The starting design is a 75-residue helical minibinder set against the toxin Doc from Streptomyces. All structures and binding outcomes described here come from computational prediction, not from measurement.

Target sequence: MDLHIDIRWLLDRQEELLGKDLGVRDYSGLVAAVARHRVNTPQLDMGTPDAYWRAAALLEQLVLLRPLPARNAYFAYGVAVAYIRASGEEIDDSFELWRDLITDIRALRLTVYDIADRMRSWSSNG

Starting binder: MSKEEIEELVEEVVEQSVEDIEVFGITTEKDFKFMLRNVLRSQFRKGPLKTREEQMEFARKYIEKLRREFERMRQ

A model of the two together, with the target as the first chain:
Amino acid sequence: MDLHIDIRWLLDRQEELLGKDLGVRDYSGLVAAVARHRVNTPQLDMGTPDAYWRAAALLEQLVLLRPLPARNAYFAYGVAVAYIRASGEEIDDSFELWRDLITDIRALRLTVYDIADRMRSWSSNG
Amino acid sequence: MSKEEIEELVEEVVEQSVEDIEVFGITTEKDFKFMLRNVLRSQFRKGPLKTREEQMEFARKYIEKLRREFERMRQ
């Protein structure tokens, strides 16, 4: 399923994950994440993005741009998991996997395609 | 596993969970309890703990030690 979300969807996830009292430090980070995940042809000859690619785009932007005053990694994790499940796909939500992934994203070692591939590899383990 | 091996595993996993608290910004009781369940599920599925007795011993020690770390980190 080709799910496109908006800033309201992200703010709803923020409230669910982090509560009502935490505001937004920089809305442009939310705008960027929404924009990136909606891309249908991110590169010529790469085909149409799947749910894992779109979740990876959300994760990457939220981790790197840090739109909230705190807890951006937990927010990004929860958004990515929620997006994949809302798209009708399965995902392993084990903290050890996501910690390692987010650490690598922060180190700028992964492209969005690498992030998506890692997520896909987790579901084959059950 | 021997009791010594279980203790060593507890210390290793606690250290990993302290990193999780920092990486994810775990600050509330709700999130802490979610983290406990998440980590224990992973350890019981993928780890070396074969019997329910071993799993329960691990869980009690892990939860106790990590809660002390969590409370200290919140100061």
């Amino acid at each position: 399923m080709d799910l496109h979300i908006d800033i309201r969807w992200l703010l709803d996830r923020q409230e669910e994950l982090l509560g009502k009292d935490l505001g937004v430090r920089d809305y442009s980070g939310l705008v960027a994440a929404v924009a990136r995940h909606r891309v249908n042809t991110p590169q010529l000859d790469m085909g149409t993005p799947d749910a894992y690619w779109r979740a990876a785009a959300l994760l990457e932007q939220l981790v790197l741009l840090r739109p909230l005053p705190a807890r951006n990694a937990y927010f990004a994790y929860g958004v990515a998991v929620a997006y994949i499940r809302a798209s009708g796909e399965e995902i392993d939500d084990s903290f050890e996997l996501w910690r390692d992934l987010i650490t690598d994203i922060r180190a700028l070692r992964l492209t969005v395609y690498d992030i998506a591939d890692r997520m896909r590899s987790w579901s084959s383990n059950g | 596993m021997s009791k010594e091996e279980i203790e060593e595993l507890v210390e290793e996993v606690v250290e990993q969970s302290v990193e999780d608290i920092e990486v994810f910004g775990i600050t509330t009781e709700k999130d802490f309890k979610f983290m406990l369940r998440n980590v224990l599920r992973s350890q019981f599925r993928k780890g070396p703990l074969k019997t329910r007795e071993e799993q329960m011993e691990f869980a009690r020690k892990y939860i106790e030690k990590l809660r002390r770390e969590f409370e200290r980190m919140r100061q």

From the binder's first helix, Phe24 nestles among the target's Ala73, Tyr74, Tyr77, Phe95, Trp98, Arg99 and Ile102, while Asp20 pairs with target Arg99. From the second helix, Phe34, Met35 and Asn38 gather around target Phe95, and Asp31, Arg41 and Lys46 form salt bridges with target Arg71, Asp93 and Asp92, respectively. Each change is made to the best binder so far, the incumbent.

## Positions 22 and 45

The first design changes glutamate 22 to lysine and arginine 45 to lysine, and is predicted to be the stronger binder. Position 22 makes no lasting contact before or after, and Lys45 only grazes target Asn125. The contacts do not explain the gain, and neither change can be credited alone. Both carry forward.

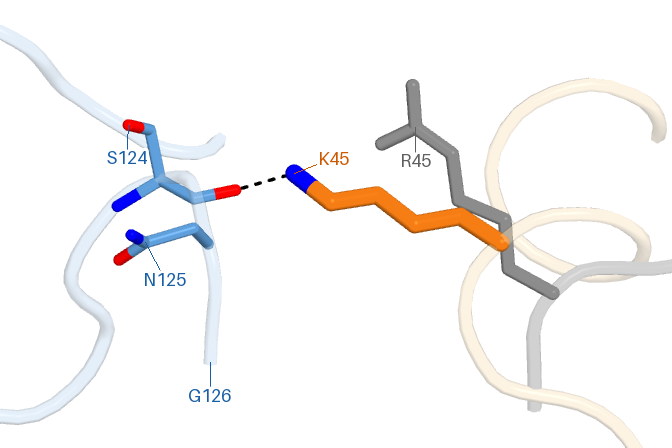
Arginine 45 to lysine, with the old side chain in gray, the new in orange, and target Ser124, Asn125 and Gly126 in blue. Each close-up shows one of several predicted models, with close polar atoms joined by dashes; a bond that most other predictions lack is treated as absent in the text.

## Position 31

After aspartate 31 changes to tryptophan, the binder is expected to bind far more loosely. The aspartate pairs with target Arg71 and rests on Tyr74; with tryptophan, the binder cannot be placed reliably. Lost charge and added bulk are both plausible causes. The incumbent stands.

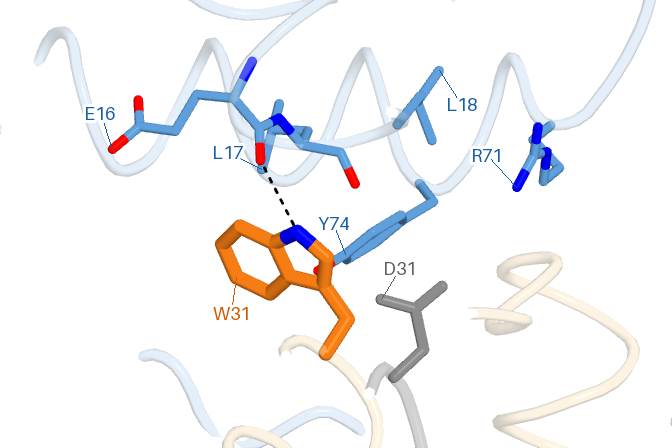
Aspartate 31 to tryptophan, with target Glu16, Leu17, Arg71 and Tyr74.

## Positions 22 and 35

Introduced together, lysine 22 to proline and methionine 35 to leucine are a large setback for predicted binding. The binder sits differently: where Met35 lies against target Phe95, Leu35 meets target Arg36. Position 22 stays out of contact, but proline may distort its helix. Either change could be responsible, and neither is kept.

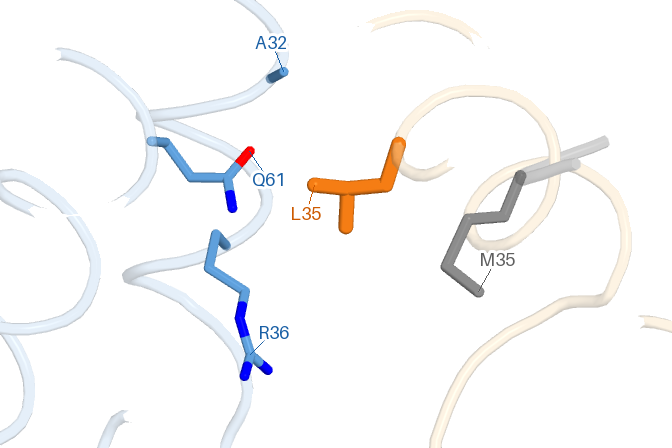
Methionine 35 to leucine, with the old binder overlaid on the new pose beside target Ala32, Arg36 and Gln61.

## Position 16

Changing glutamine 16 to glycine stabilizes the modelled complex. Gln16 hydrogen-bonds to target Arg99 through its backbone, whereas Gly16 here only brushes that residue. The side chain appears dispensable, though the contacts do not show why removing it helps. This design becomes the incumbent.

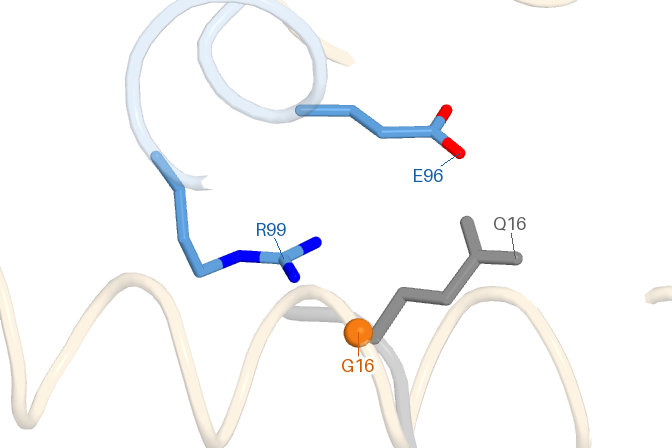
Glutamine 16 to glycine, with target Glu96 and Arg99.

## Position 38

Changing asparagine 38 to leucine greatly loosens the predicted grip. Asn38 hydrogen-bonds to the target backbone at Asp93 and Phe95 and lies against Ser94 and Phe95. Leucine, similar in size but without an amide, retains only the packing against Phe95. The missing hydrogen bonds probably account for the loss, and asparagine stays.

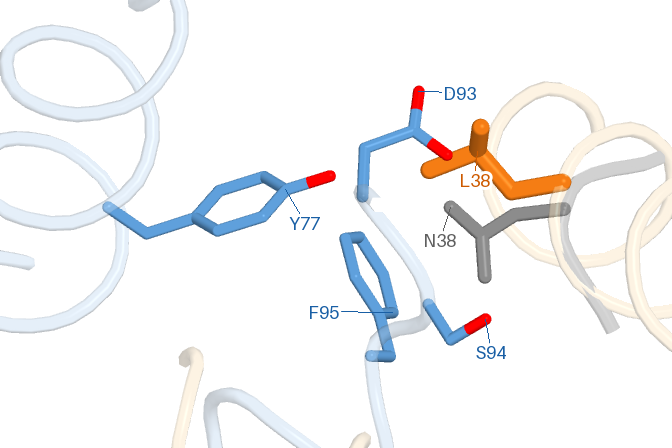
Asparagine 38 to leucine, with target Tyr77, Asp93, Ser94 and Phe95.

## Position 46

Built from the incumbent, the lysine 46 to tyrosine design is computed to be much the weaker binder. Lys46 forms a salt bridge with target Asp92 and a hydrogen bond with Ser94; tyrosine only hydrogen-bonds to Asp92. A neutral hydroxyl seems a poor substitute for a positive charge beside this acidic loop. Lysine remains.

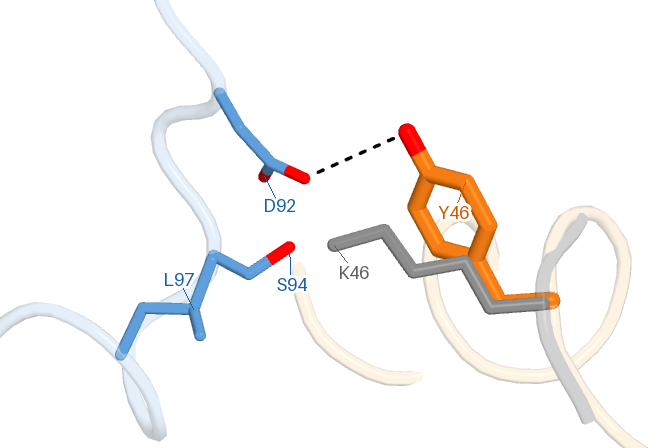
Lysine 46 to tyrosine, with target Asp92, Ser94 and Leu97.

## Position 23

After valine 23 changes to leucine, the binder is expected to bind more tightly. Valine leans on target Arg99, and the longer leucine reaches Ala73 as well. This added nonpolar contact apparently outweighs the packing that binder Glu19 and Phe24 lose against Arg99. Leu23 joins the incumbent.

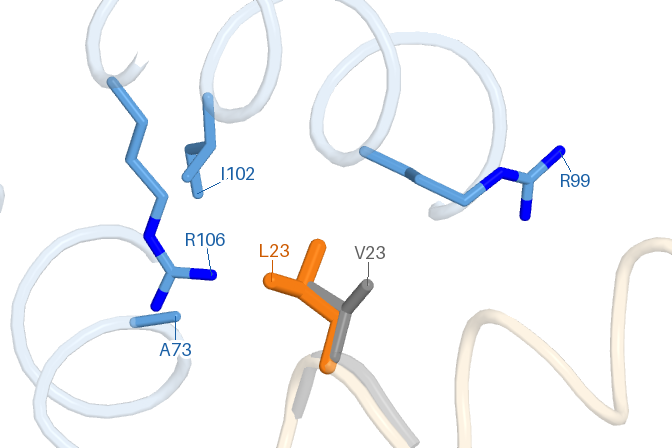
Valine 23 to leucine, with target Ala73, Arg99, Ile102 and Arg106.

## Positions 15 and 55

Introduced together, glutamate 15 to arginine and glutamine 55 to arginine are neutral for predicted binding. These sites, on the first and third helices, make no sustained contact with the target in either form. The incumbent is retained.

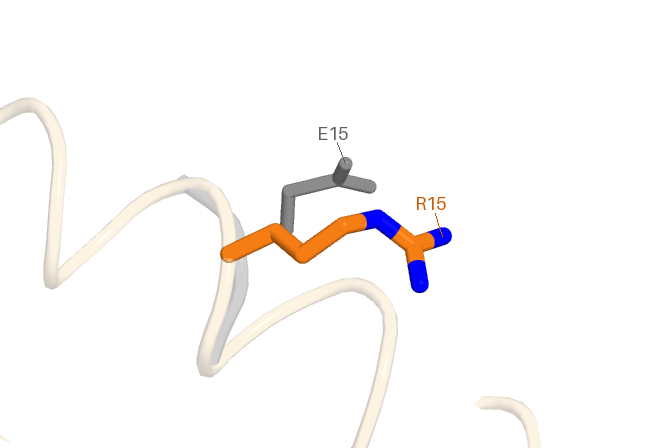
Glutamate 15 to arginine, with no target residue near enough to show.

## Position 3

Changing lysine 3 to glutamate leaves the modelled complex about as stable as before. This site, early in the first helix, stays clear of the target with either charge. Binder Asp20 gains packing against target Arg99 without evident benefit, and the change is not kept.

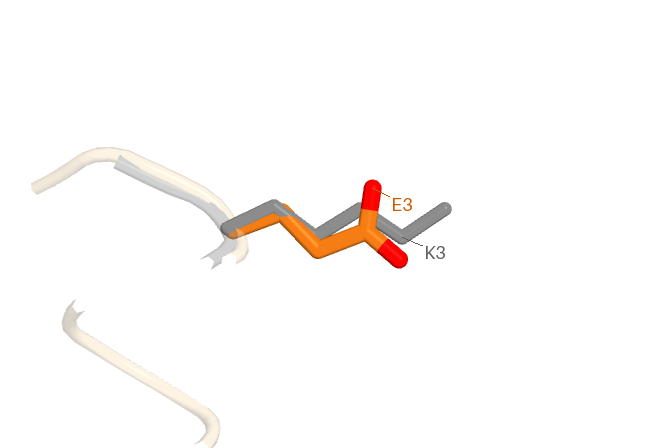
Lysine 3 to glutamate, with no target residue within drawing range.

## Position 33

Changing lysine 33 to arginine leaves the predicted grip much as it was. Although its helix lines the interface, neither side chain engages the target steadily, and the charge is conserved. Lysine stays.

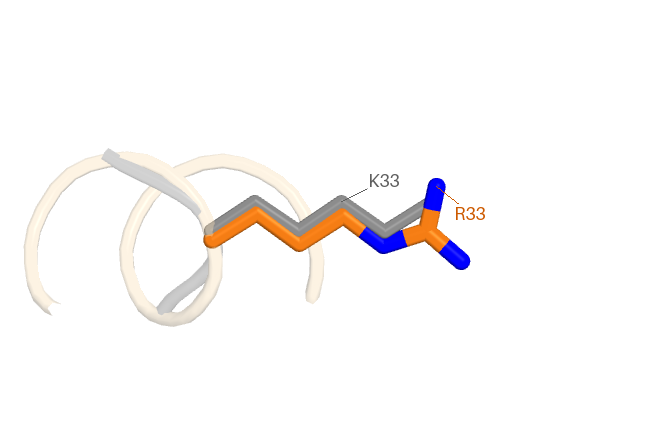
Lysine 33 to arginine, with no target residue close enough to appear.

## Positions 55 and 64

The design combining glutamine 55 to arginine with glutamate 64 to lysine is predicted to be neither clearly stronger nor weaker. Both sites lie on the third helix, where neither the old nor the new side chains find a lasting partner on the target. The incumbent stands.

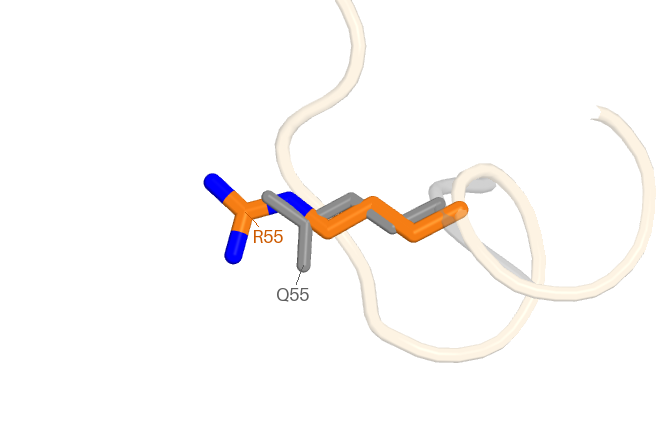
Glutamine 55 to arginine, with no target residue nearby to draw.

## Position 23, glutamate

After leucine 23 changes to glutamate, the binder is expected to bind far more loosely. Glu23 still lies against target Arg99 and gains a salt bridge with Arg106, but loses Ala73. Binder Glu19 and Phe24 also pick up contacts with Arg99, including a salt bridge from Glu19. The new ion pairs apparently cannot repay the cost of putting a charge in a partly nonpolar site. Leucine remains.

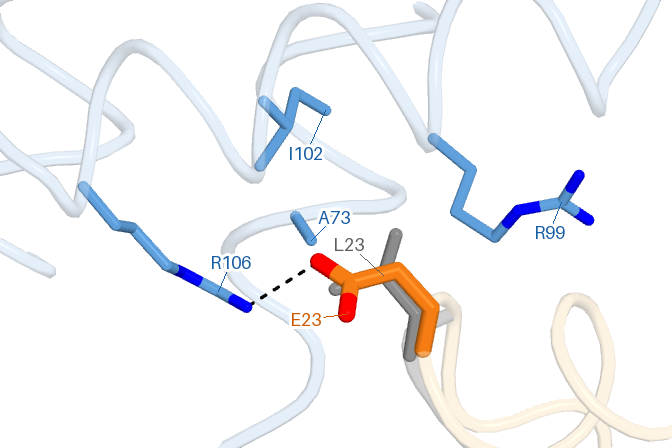
Leucine 23 to glutamate, with target Ala73, Arg99, Ile102 and Arg106.

## Position 23, tyrosine

Introduced into the incumbent, leucine 23 to tyrosine is a large predicted setback. Tyrosine keeps leucine's contacts, reaches target Ile102 and hydrogen-bonds to Thr103. Among other shifts, binder Phe24 trades target Tyr77 and Ile102 for Arg99, and binder Gly16 loses the backbone hydrogen bond to Arg99 that it makes in the incumbent. The ring may be too large to fit without unsettling its neighbors, and it is not kept.

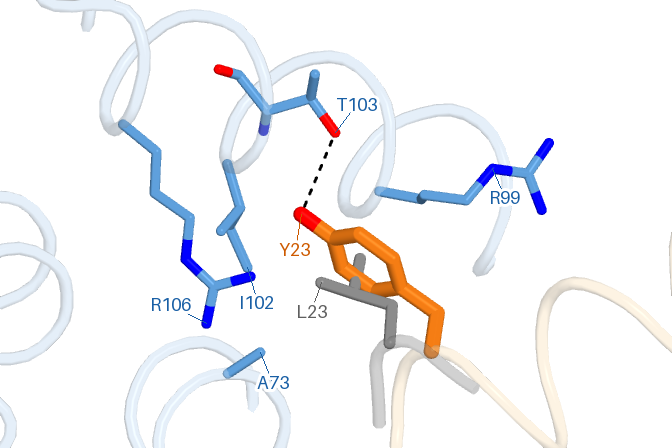
Leucine 23 to tyrosine, with target Ala73, Arg99, Ile102 and Thr103.

## Positions 20 and 23

Changing aspartate 20 to glutamate along with leucine 23 to glutamate strongly destabilizes the modelled complex. In the incumbent, Asp20 touches target Phe95 and pairs with Arg99, while Leu23 spans target Ala73 and Arg99. The new design has no dependable placement. Since Glu23 is damaging alone, the effect of Glu20 is unknown. Both are dropped.

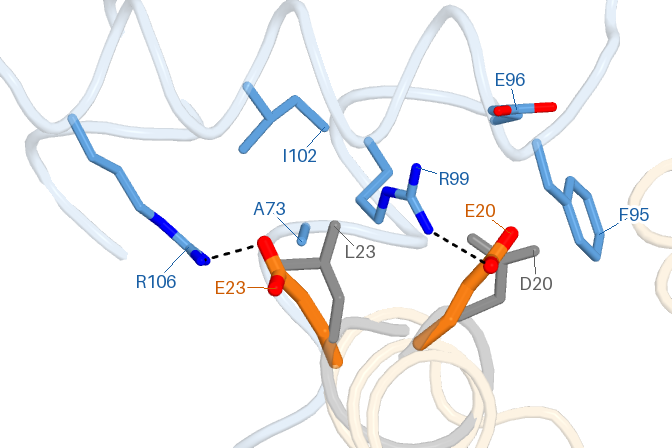
Aspartate 20 and leucine 23 to glutamate, with target Ala73, Phe95, Arg99 and Arg106.

## Position 38, histidine

Changing asparagine 38 to histidine sharply loosens the predicted grip. Histidine keeps the hydrogen bond to the target backbone at Asp93 but loses that at Phe95, and binder Phe24 slips from target Tyr77 and Ile102. Taken with the leucine result, this suggests that the loop needs the amide's geometry as well as its polarity. Asparagine stays.

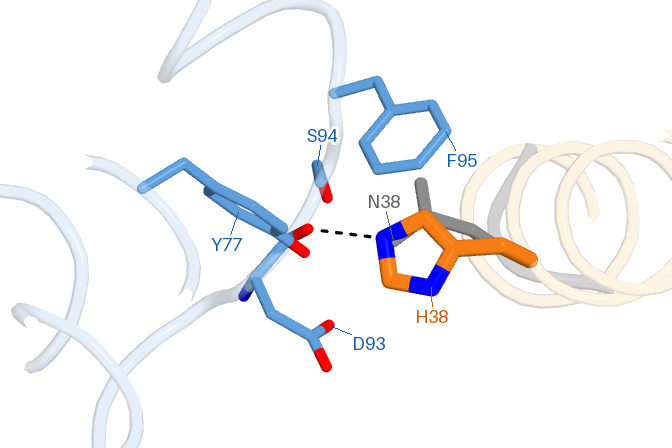
Asparagine 38 to histidine, with target Tyr77, Asp93, Ser94 and Phe95.

## Position 24

Built from the incumbent, the phenylalanine 24 to leucine design is computed to be a far weaker binder. Leu24 preserves the hydrogen bond from its backbone to target Arg71 and still touches Ala73, Tyr74 and Phe95, but falls short of Tyr77 and Ile102. It probably fills this aromatic pocket less well than a flat ring does. Phenylalanine remains.

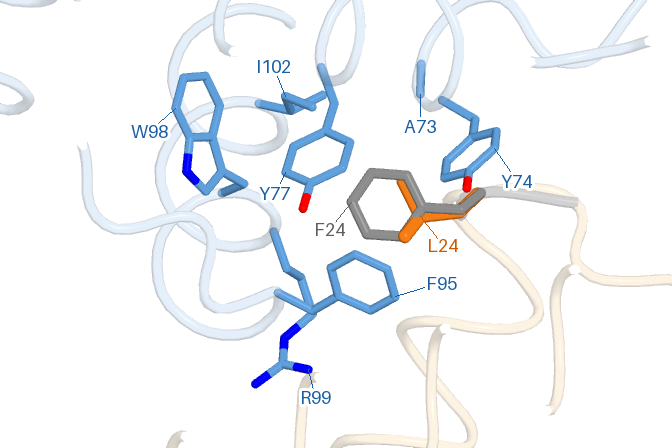
Phenylalanine 24 to leucine, with target Ala73, Tyr74, Tyr77, Phe95 and Ile102.

## Positions 34 and 48

After phenylalanine 34 changes to alanine and proline 48 to alanine, the binder is expected to bind about as before. Position 34 gives up target Phe95, while position 48, in a loop, stays out of contact. Binder Lys46 switches its salt bridge from target Asp92 to Glu96. Binder Phe24 again loses target Tyr77 and Ile102, so that loss alone is unlikely to explain the earlier setbacks. Neither change is kept.

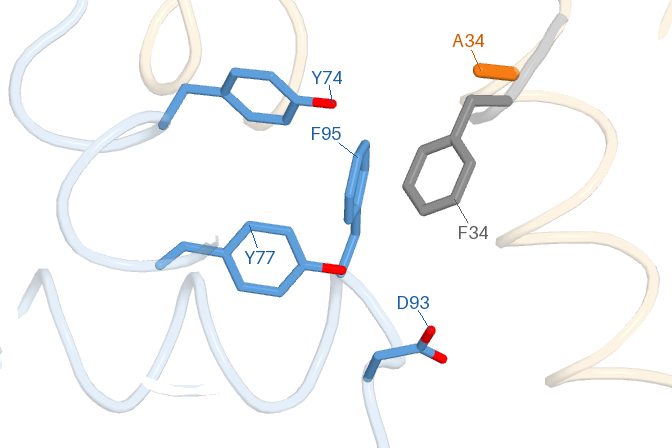
Phenylalanine 34 to alanine, with target Tyr74, Tyr77, Asp93 and Phe95.

## The final design

The best design carries glutamine 16 to glycine, glutamate 22 to lysine, valine 23 to leucine and arginine 45 to lysine. It is predicted to bind far better than the start, with a confidently modelled interface.

Final binder: MSKEEIEELVEEVVEGSVEDIKLFGITTEKDFKFMLRNVLRSQFKKGPLKTREEQMEFARKYIEKLRREFERMRQ

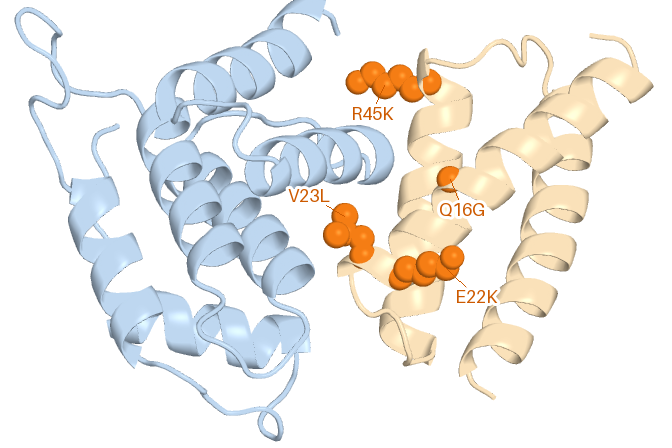
The final complex, with the target pale blue, the binder pale orange and the changed side chains as orange spheres.

## What Doc asks of a binder

The predictions favor an aromatic ring at binder position 24, in the pocket around target Tyr74 and Phe95, and a medium-sized aliphatic side chain at 23, where leucine surpasses valine. Around this core they favor precise polar partners: asparagine at 38 for the target's loop backbone, a positive charge at 46 for its nearby acids and, on the evidence of one drastic replacement, aspartate at 31 for target Arg71. The salt bridges of binder Asp20 and Arg41 persist but are not tested in isolation.

Glycine suits position 16, the ring at 34 appears dispensable, and the changes tried at 3, 15, 33, 55 and 64 matter little. The predictions argue against an acid or a bulky ring at 23, a smaller aliphatic residue at 24, loss of the amide at 38 or the charges at 31 and 46, and possibly proline within the first helix. As position 23 shows, extra contacts need not improve predicted binding when the side chain suits its site poorly.